# Redesigning a nanobody against a bacterial Pleckstrin homology domain

The target is a bacterial Pleckstrin homology domain-containing protein.

Target sequence: MANLFNGLLGNYSEVSPAELKSQYGMYLMPDEKIEMGFKLIRDSFIITDERIILIDHQGVTGKKTRVASISLESIYEVTMETAGTGFDDSEITIHYIQSPYFKSNNVQVSSYKFEFGKKFNVQPIYVALLTLAHQNHKRLNA

Starting nanobody, numbered sequentially along the chain: DVQLQASGGGSVQAGGSLRLSCVASQNFSDFLAVGWYRQVPGSQRERVALILLVLYSYAGSVEGRFTISRDNAKNSIYLQMNNLKPEDSAVYYCRAAWGRSYWGQGTQVTVSS

Backbone model:
């Protein structure tokens, strides 16, 4: 059976790592591996072995491309927000440590909001990122 | 280092079932990605099933027939393979990854018509 949020969400689907590498490989670091990714109509959410890559097409024609990078190990909190009745329309805000030394008491933090569109069910991605944030806290406090 | 031990392969007639097991030297929840891959001689390893954190993904050719699962208490992942076809014949490998990949030594699955 297909992944529920991929198979039942219309224009949003999981895309193979090979296809994502063909399309977005120019944004990868040497030896970086794509583990999973989702293509929306104009945007992409890609999970690699190192980071989240967020590709967002902007401007009137969608020809401006924003490529954002958030290290997996820097993620400490995640929020989701629905835009309507139910959980089918959502956005995800990823909260991450921006400064280079994560174990400092004086870290700088930032956030990135990614809009998944009206009908995309973001709840599984929220739980995955929450799981990652929790694992990061355990690793840092070990 | 992390050690993975895959088992459960064998020979089965088309339409049959097999259950693969992979035991790790540490908890699979410690990894970003865990899953099953397969390889026929002369081809690249292909992803069959993946658990990435809590997200599940399957190759289209096995969707609806194969199910990956994880039992953290037993440091194990499994691949339940139903309605097997001759094209599923391959060496199956388990993988655990966080930046670096760790691989089991593989277990042969042979499906005869």
């Amino acid at each position: 059976m297909a992944n529920l949020f991929n198979g039942l969400l219309g224009n949003y689907s999981e895309v193979s790592p090979a296809e994502l590498k063909s399309q977005y490989g120019m944004y990868l670091m040497p030896d970086e591996k794509i583990e999973m990714g989702f293509k929306l109509i104009r945007d992409s959410f890609i999970i690699t072995d190192e980071r989240i890559i967020l590709i967002d097409h902007q401007g009137v024609t969608g020809k401006k491309t924003r490529v954002a990078s958030i290290s997996l190990e820097s993620i400490y909190e995640v929020t989701m927000e629905t835009a309507g009745t139910g959980f089918d329309d959502s956005e995800i805000t990823i909260h991450y440590i921006q400064s280079p030394y994560f174990k400092s008491n004086n870290v700088q933090v930032s956030s990135y909001k990614f809009e998944f569109g009206k009908k995309f069910n973001v709840q599984p991605i929220y739980v995955a990122l929450l799981t990652l944030a929790h694992q990061n806290h355990k690793r840092l406090n070990a | 280092d992390v050690q993975l031990q895959a088992s459960g392969g064998g020979s089965v007639q088309a339409g049959g079932s097999l259950r693969l097991s992979c035991v790790a030297s540490q908890n699979f929840s410690d990894f970003l990605a865990v899953g099953w891959y397969r390889q026929v001689p002369g081809s690249q390893r292909e992803r069959v099933a993946l658990i990435l954190l809590v997200l599940y993904s399957y190759a289209g050719s096995v969707e609806g027939r194969f199910t990956i699962s994880r039992d953290n208490a037993k440091n194990s992942i499994y691949l339940q393979m139903n309605n097997l076809k001759p094209e599923d014949s391959a060496v199956y490998y388990c993988r655990a990854a966080w930046g670096r990949s760790y691989w089991g030594q593989g277990t042969q699955v042979t499906v005869s018509s």

All structures and binding outcomes here are computational predictions, and none has been measured.

## Round 1

Does the L50K, L55R and Y56N variant enhance binding? No, it greatly reduces predicted binding. The binder's Leu55 originally rests against the target's Met36, Pro124 and Ala128, while its Leu50 and Tyr56 only graze the surface. A charged arginine plausibly suits that nonpolar patch poorly, but the variant cannot be placed reliably, so the cause stays uncertain.

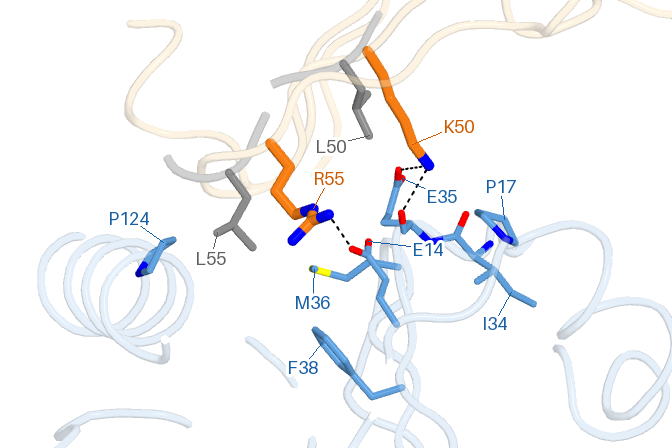
L55R and L50K near target Glu35, Met36 and Pro124, with old side chains gray, new ones orange and target residues blue. Here and below, any dashes link polar atoms that lie close in one sampled model; some don't hold up in repeat predictions, and the text doesn't count them.

## Round 2

Do L50Y and S57D make the nanobody bind better? Yes, predicted binding goes up. In CDR2, Tyr50 lies against the target's Glu35 and hydrogen-bonds to it, which leucine's side chain cannot do. Binder Asp57 gives up serine's hydrogen bond to target Glu14, while binder Trp98 gains contact with target Leu72. Both substitutions enter the parent sequence, the best design so far.

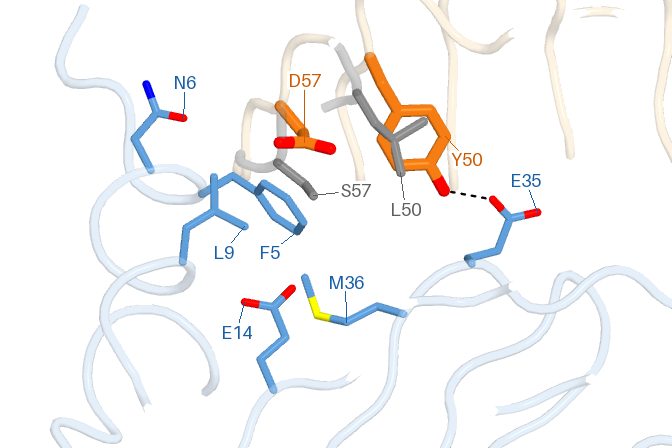
S57D and L50Y beside target Asn6, Glu14 and Glu35.

## Round 3

Do Y56S and Y58H make this a better binder? No, a much worse one by prediction, with no dependable pose. Both CDR2 tyrosines only skim the target's N-terminal end, around Asn3, so their contacts do not explain the loss.

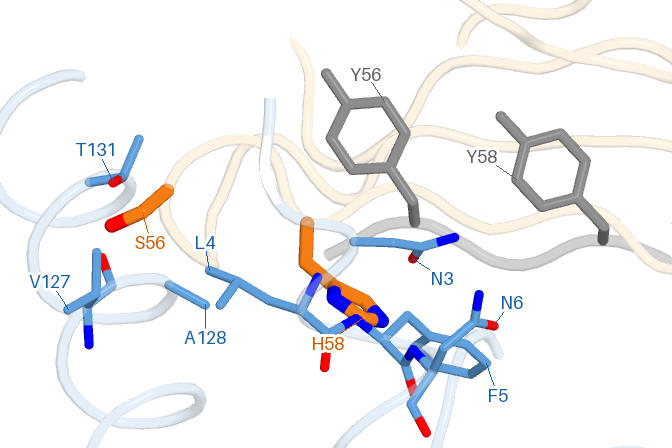
Y58H and Y56S laid onto the parent's pose, near target Asn3, Phe5 and Asn6.

## Round 4

What's the likely effect of Y56S with R100L? Likely a large loss in binding. Binder Ser56 just grazes target Leu8, and position 100 in CDR3 loses a faint contact with target Asp49. Y56S has now appeared in two heavy losses, so the tyrosine may support the shape of CDR2, though neither round isolates it.

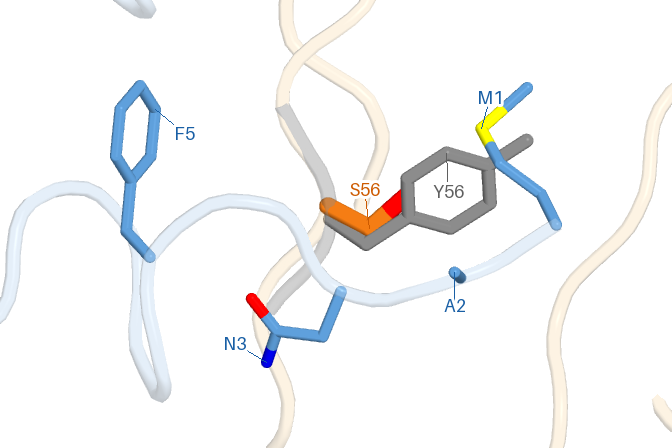
Y56S with target Ala2, Asn3 and Phe5.

## Round 5

Does the A33H and L53D variant enhance binding? No, it sharply reduces computed binding, and its placement becomes uncertain. The binder's Ala33, in CDR1, hardly reaches target Glu35, but its Leu53 sits against Ala128 and Leu132 on a target helix. Burying a carboxylate there would probably be costly, and the larger histidine may add crowding.

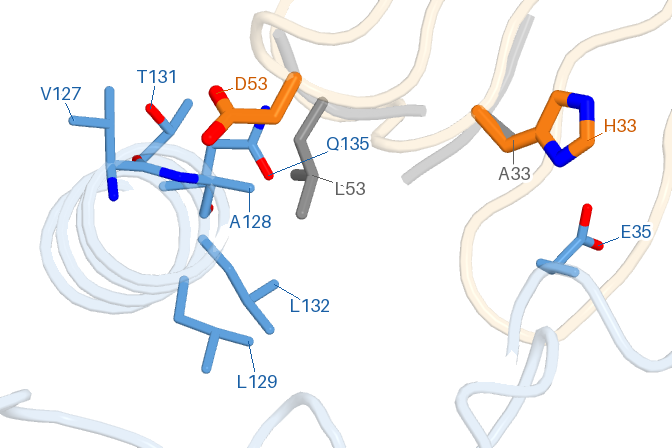
L53D and A33H laid onto the parent's pose, with target Glu35, Ala128 and Leu132.

## Round 6

Do L53G and L55M make the nanobody bind better? No, it is predicted to bind far worse, and no convincing complex emerges. Glycine removes the side chain that met target Ala128 and Leu132. Flexible methionine replaces a leucine fitted against target Phe5, Met36, Pro124 and Ala128. Either could loosen the hydrophobic grip of CDR2.

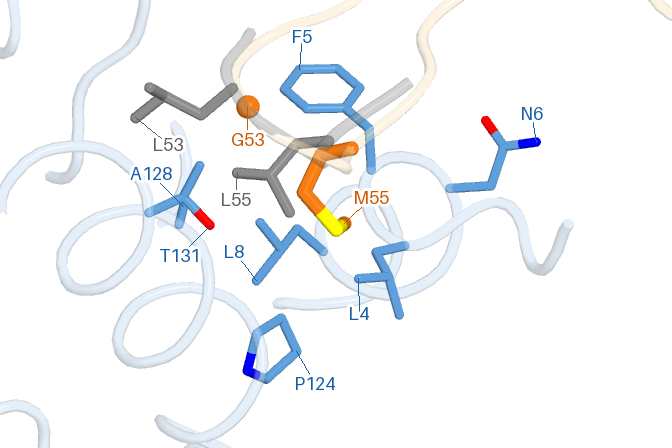
L55M and L53G laid onto the parent's pose, near target Phe5, Pro124 and Ala128.

## Round 7

Do L32V and L55I make this a better binder? Yes, they are predicted to. In CDR1, the shorter Val32 keeps leucine's contacts with target Asp49 and Leu72. The pose shifts: binder Ile55 leaves the patch around target Met36 for target Leu8 and Leu9, and the binder's Tyr50 and Asp57 also settle against that Leu8. Changing shape while staying hydrophobic may allow a better fit. Both substitutions are carried forward.

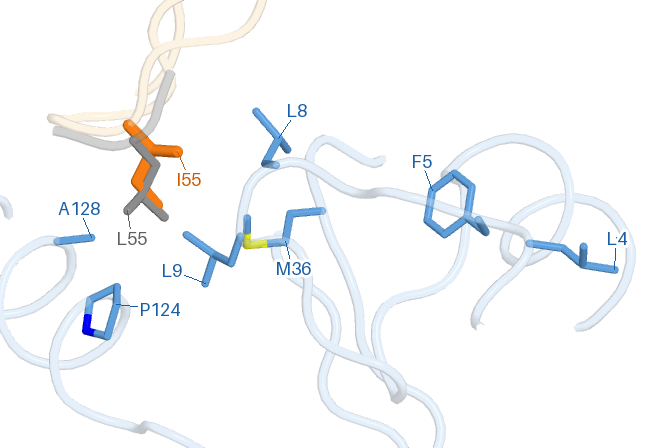
L55I among target Leu8, Leu9, Met36 and Pro124.

## Round 8

What's the likely effect of Y50H, V54T and D57T? Likely a gain in binding. Binder His50 keeps the hydrogen bond to target Glu35, and binder Thr57 meets target Leu8 without aspartate's charge. Binder Thr54, shaped much like valine, still touches target Val127 and Thr131 and adds a hydrogen bond to the backbone of target Ala128.

Elsewhere, CDR1 loses hydrogen bonds to target Gln135 and Arg139, and binder Ile55 moves back to the target's Met36 patch. No single substitution can take the credit, and all three join the parent sequence.

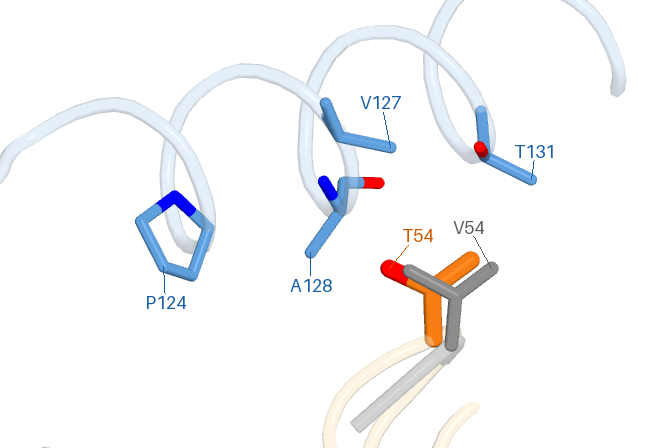
V54T beside target Val127, Ala128 and Thr131.

## Round 9

Does the T54W, R95G and R100A variant enhance binding? No, modelled binding falls steeply, leaving no trustworthy pose. Tryptophan may be too bulky for the place binder Thr54 occupies on the target helix. Removing Arg95 from CDR3 also takes away a salt bridge to target Glu35 and contact with target Lys33, whereas binder Arg100 was only marginally involved.

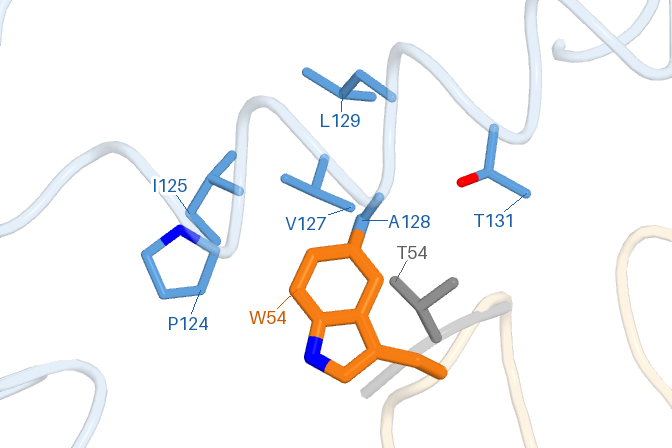
T54W with target Val127, Ala128 and Thr131.

## Round 10

Do V32G and L52F make the nanobody bind better? No, it is expected to bind much worse, and its position is unresolved. Glycine strips away the side chain that met target Asp49 and Leu72, and may make CDR1 floppier. Phenylalanine adds bulk where binder Leu52 fitted against target Glu35, Met36 and Ile47. This round cannot separate the two effects.

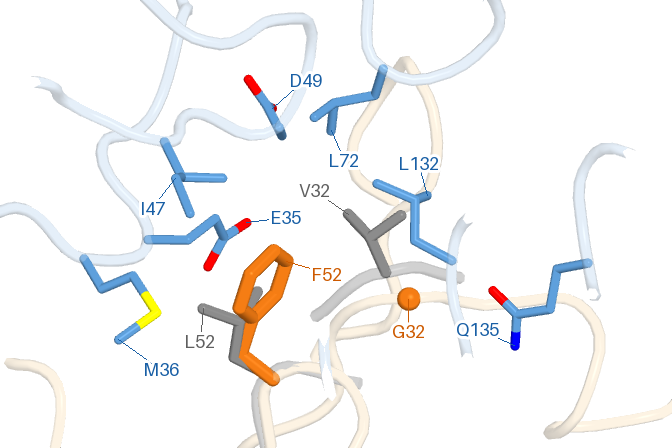
L52F and V32G near target Met36, Ile47, Asp49 and Leu72.

## Round 11

Do L53F and I55F make this a better binder? No, the prediction is a far worse one, without a reliable pose. The binder's Leu53 and Ile55 both lean on target Ala128. Two rigid rings may not fit around that spot, even though they remain hydrophobic.

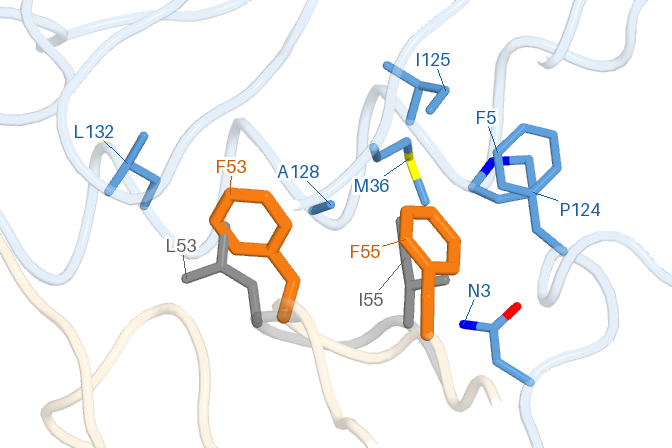
I55F and L53F with target Met36, Pro124, Ala128 and Leu132.

## Round 12

What's the likely effect of H50L with L52F? Likely no real change. Binder Phe52 keeps leucine's contacts with target Glu35, Met36 and Ile47. Binder Leu50 loses the hydrogen bond to that glutamate, but the nanobody's framework Arg47 forms a salt bridge to it, perhaps compensating. Since phenylalanine is tolerated here, V32G becomes the likelier cause of the loss in round 10. The parent sequence stays as it is.

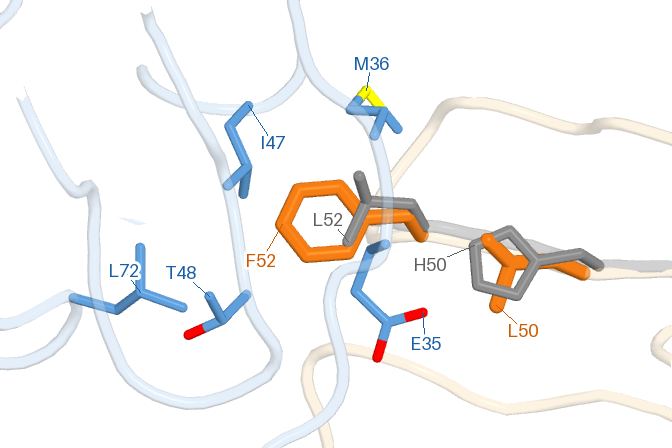
L52F and H50L beside target Glu35, Met36 and Ile47.

## Round 13

Does the H50N and Y58K variant enhance binding? No, it greatly reduces predicted binding. Binder Asn50 still hydrogen-bonds to target Glu35, though with less packing, and binder position 58 has no lasting contact before or after. The binder's Thr54 loses its hold on target Ala128 and Thr131, suggesting an indirect disturbance of CDR2.

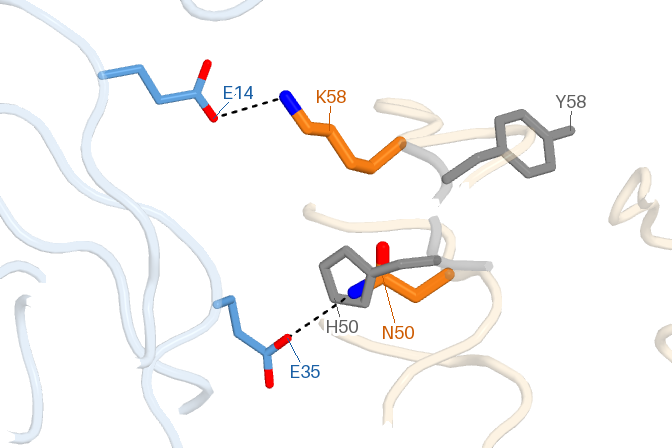
H50N and Y58K with target Glu14 and Glu35.

## Round 14

Do H50K and W98I make the nanobody bind better? No, it is computed to bind far worse. Binder Lys50 gains a salt bridge to target Glu35. In CDR3, however, Trp98 lay against target Glu73 and Leu132, whereas isoleucine merely brushes target Asp49 and Glu50. Losing the broad ring may outweigh the new charge pair, although lysine at 50 also featured in round 1's loss.

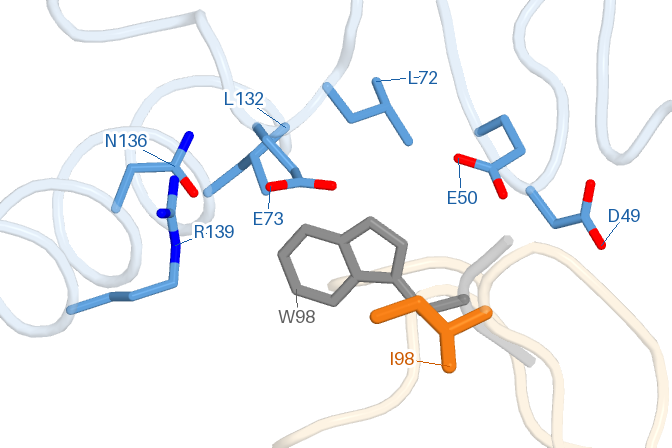
W98I among target Asp49, Glu50, Glu73 and Leu132.

## Round 15

Do I55L and W98F make this a better binder? No, a worse one by prediction. Binder Leu55 keeps isoleucine's partners and adds target Leu8. Binder Phe98 keeps target Glu73 but trades target Leu132 for Leu72 and Arg139. The loss is milder than in the previous round, consistent with a smaller aromatic ring partly replacing tryptophan, though the accompanying substitutions differ.

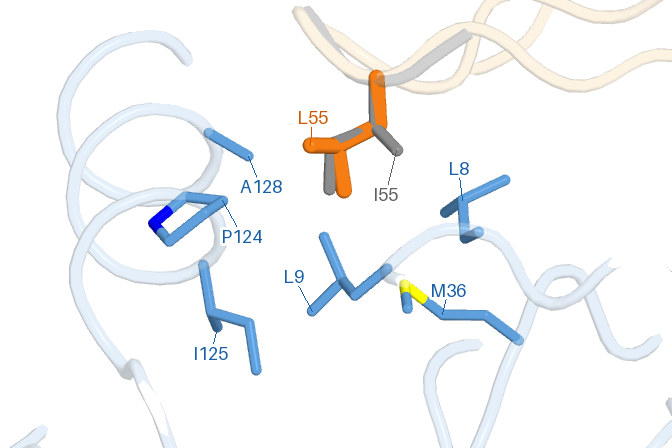
I55L near target Leu8, Met36, Pro124 and Ala128.

## Round 16

What's the likely effect of S29L, A97N and G99F? Likely a large loss in binding. In CDR1, Leu29 only skims target Gln135, as serine did. In CDR3, Asn97 adds hydrogen bonds to target Glu35 and Asp49, while Phe99 keeps glycine's backbone bond to that aspartate and reaches target Glu50. Binder Ile55 slips off target Pro124, but the contacts hardly explain so large a drop.

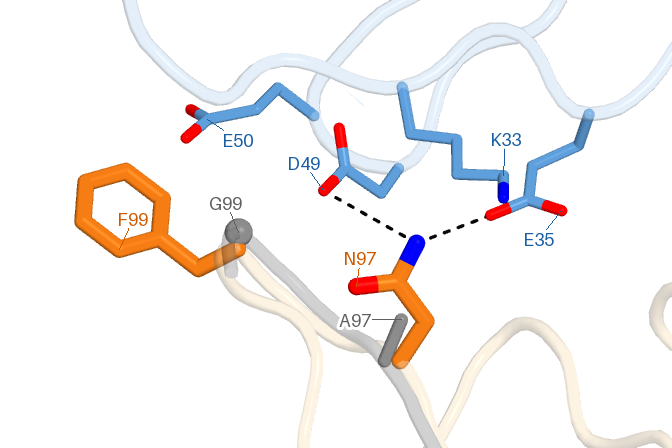
G99F and A97N beside target Glu35, Asp49 and Glu50.

## What the target wants

The best design comes from round 8. It carries L32V, L50H, V54T, L55I and S57T, has a confidently modelled interface, and is predicted to bind far better than the start.

Final sequence: DVQLQASGGGSVQAGGSLRLSCVASQNFSDFVAVGWYRQVPGSQRERVAHILLTIYTYAGSVEGRFTISRDNAKNSIYLQMNNLKPEDSAVYYCRAAWGRSYWGQGTQVTVSS

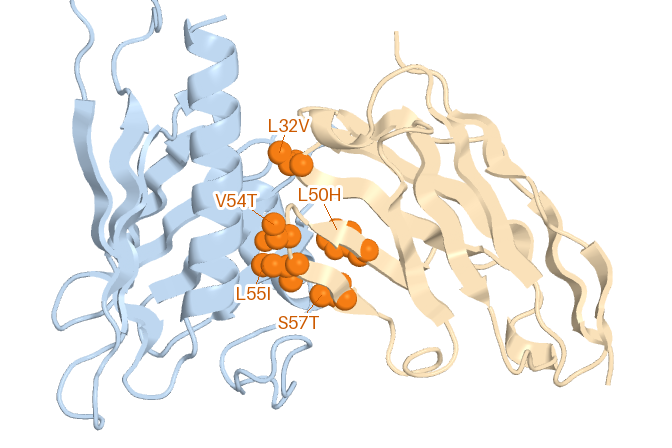
The final complex, with the target pale blue, the binder pale orange and side chains that differ from the start as orange spheres.

The predictions favor a CDR2 with medium-sized hydrophobic side chains: Leu52 on target Met36 and Ile47, Leu53 on target Ala128 and Leu132, and Ile55 on target Met36, Pro124 and Ala128. Small, neutral threonines suit binder positions 54 and 57, against the target's helix and its Leu8, respectively.

They also favor polar partners for target Glu35, supplied by binder Arg47, His50 and Arg95, although the histidine appears replaceable in some settings. The binder's compact Val32 and broad Trp98 extend the packing, and its Gly99 pairs backbone to backbone with target Asp49.

Because the substitutions came in groups, the warnings are inferences. The predictions argue against charges or paired aromatic rings at binder positions 53 and 55, glycine at 32, 53 or 95, bulk at 54 and a smaller side chain at 98. They also favor keeping the binder's Tyr56 and Tyr58, despite how little these touch the target.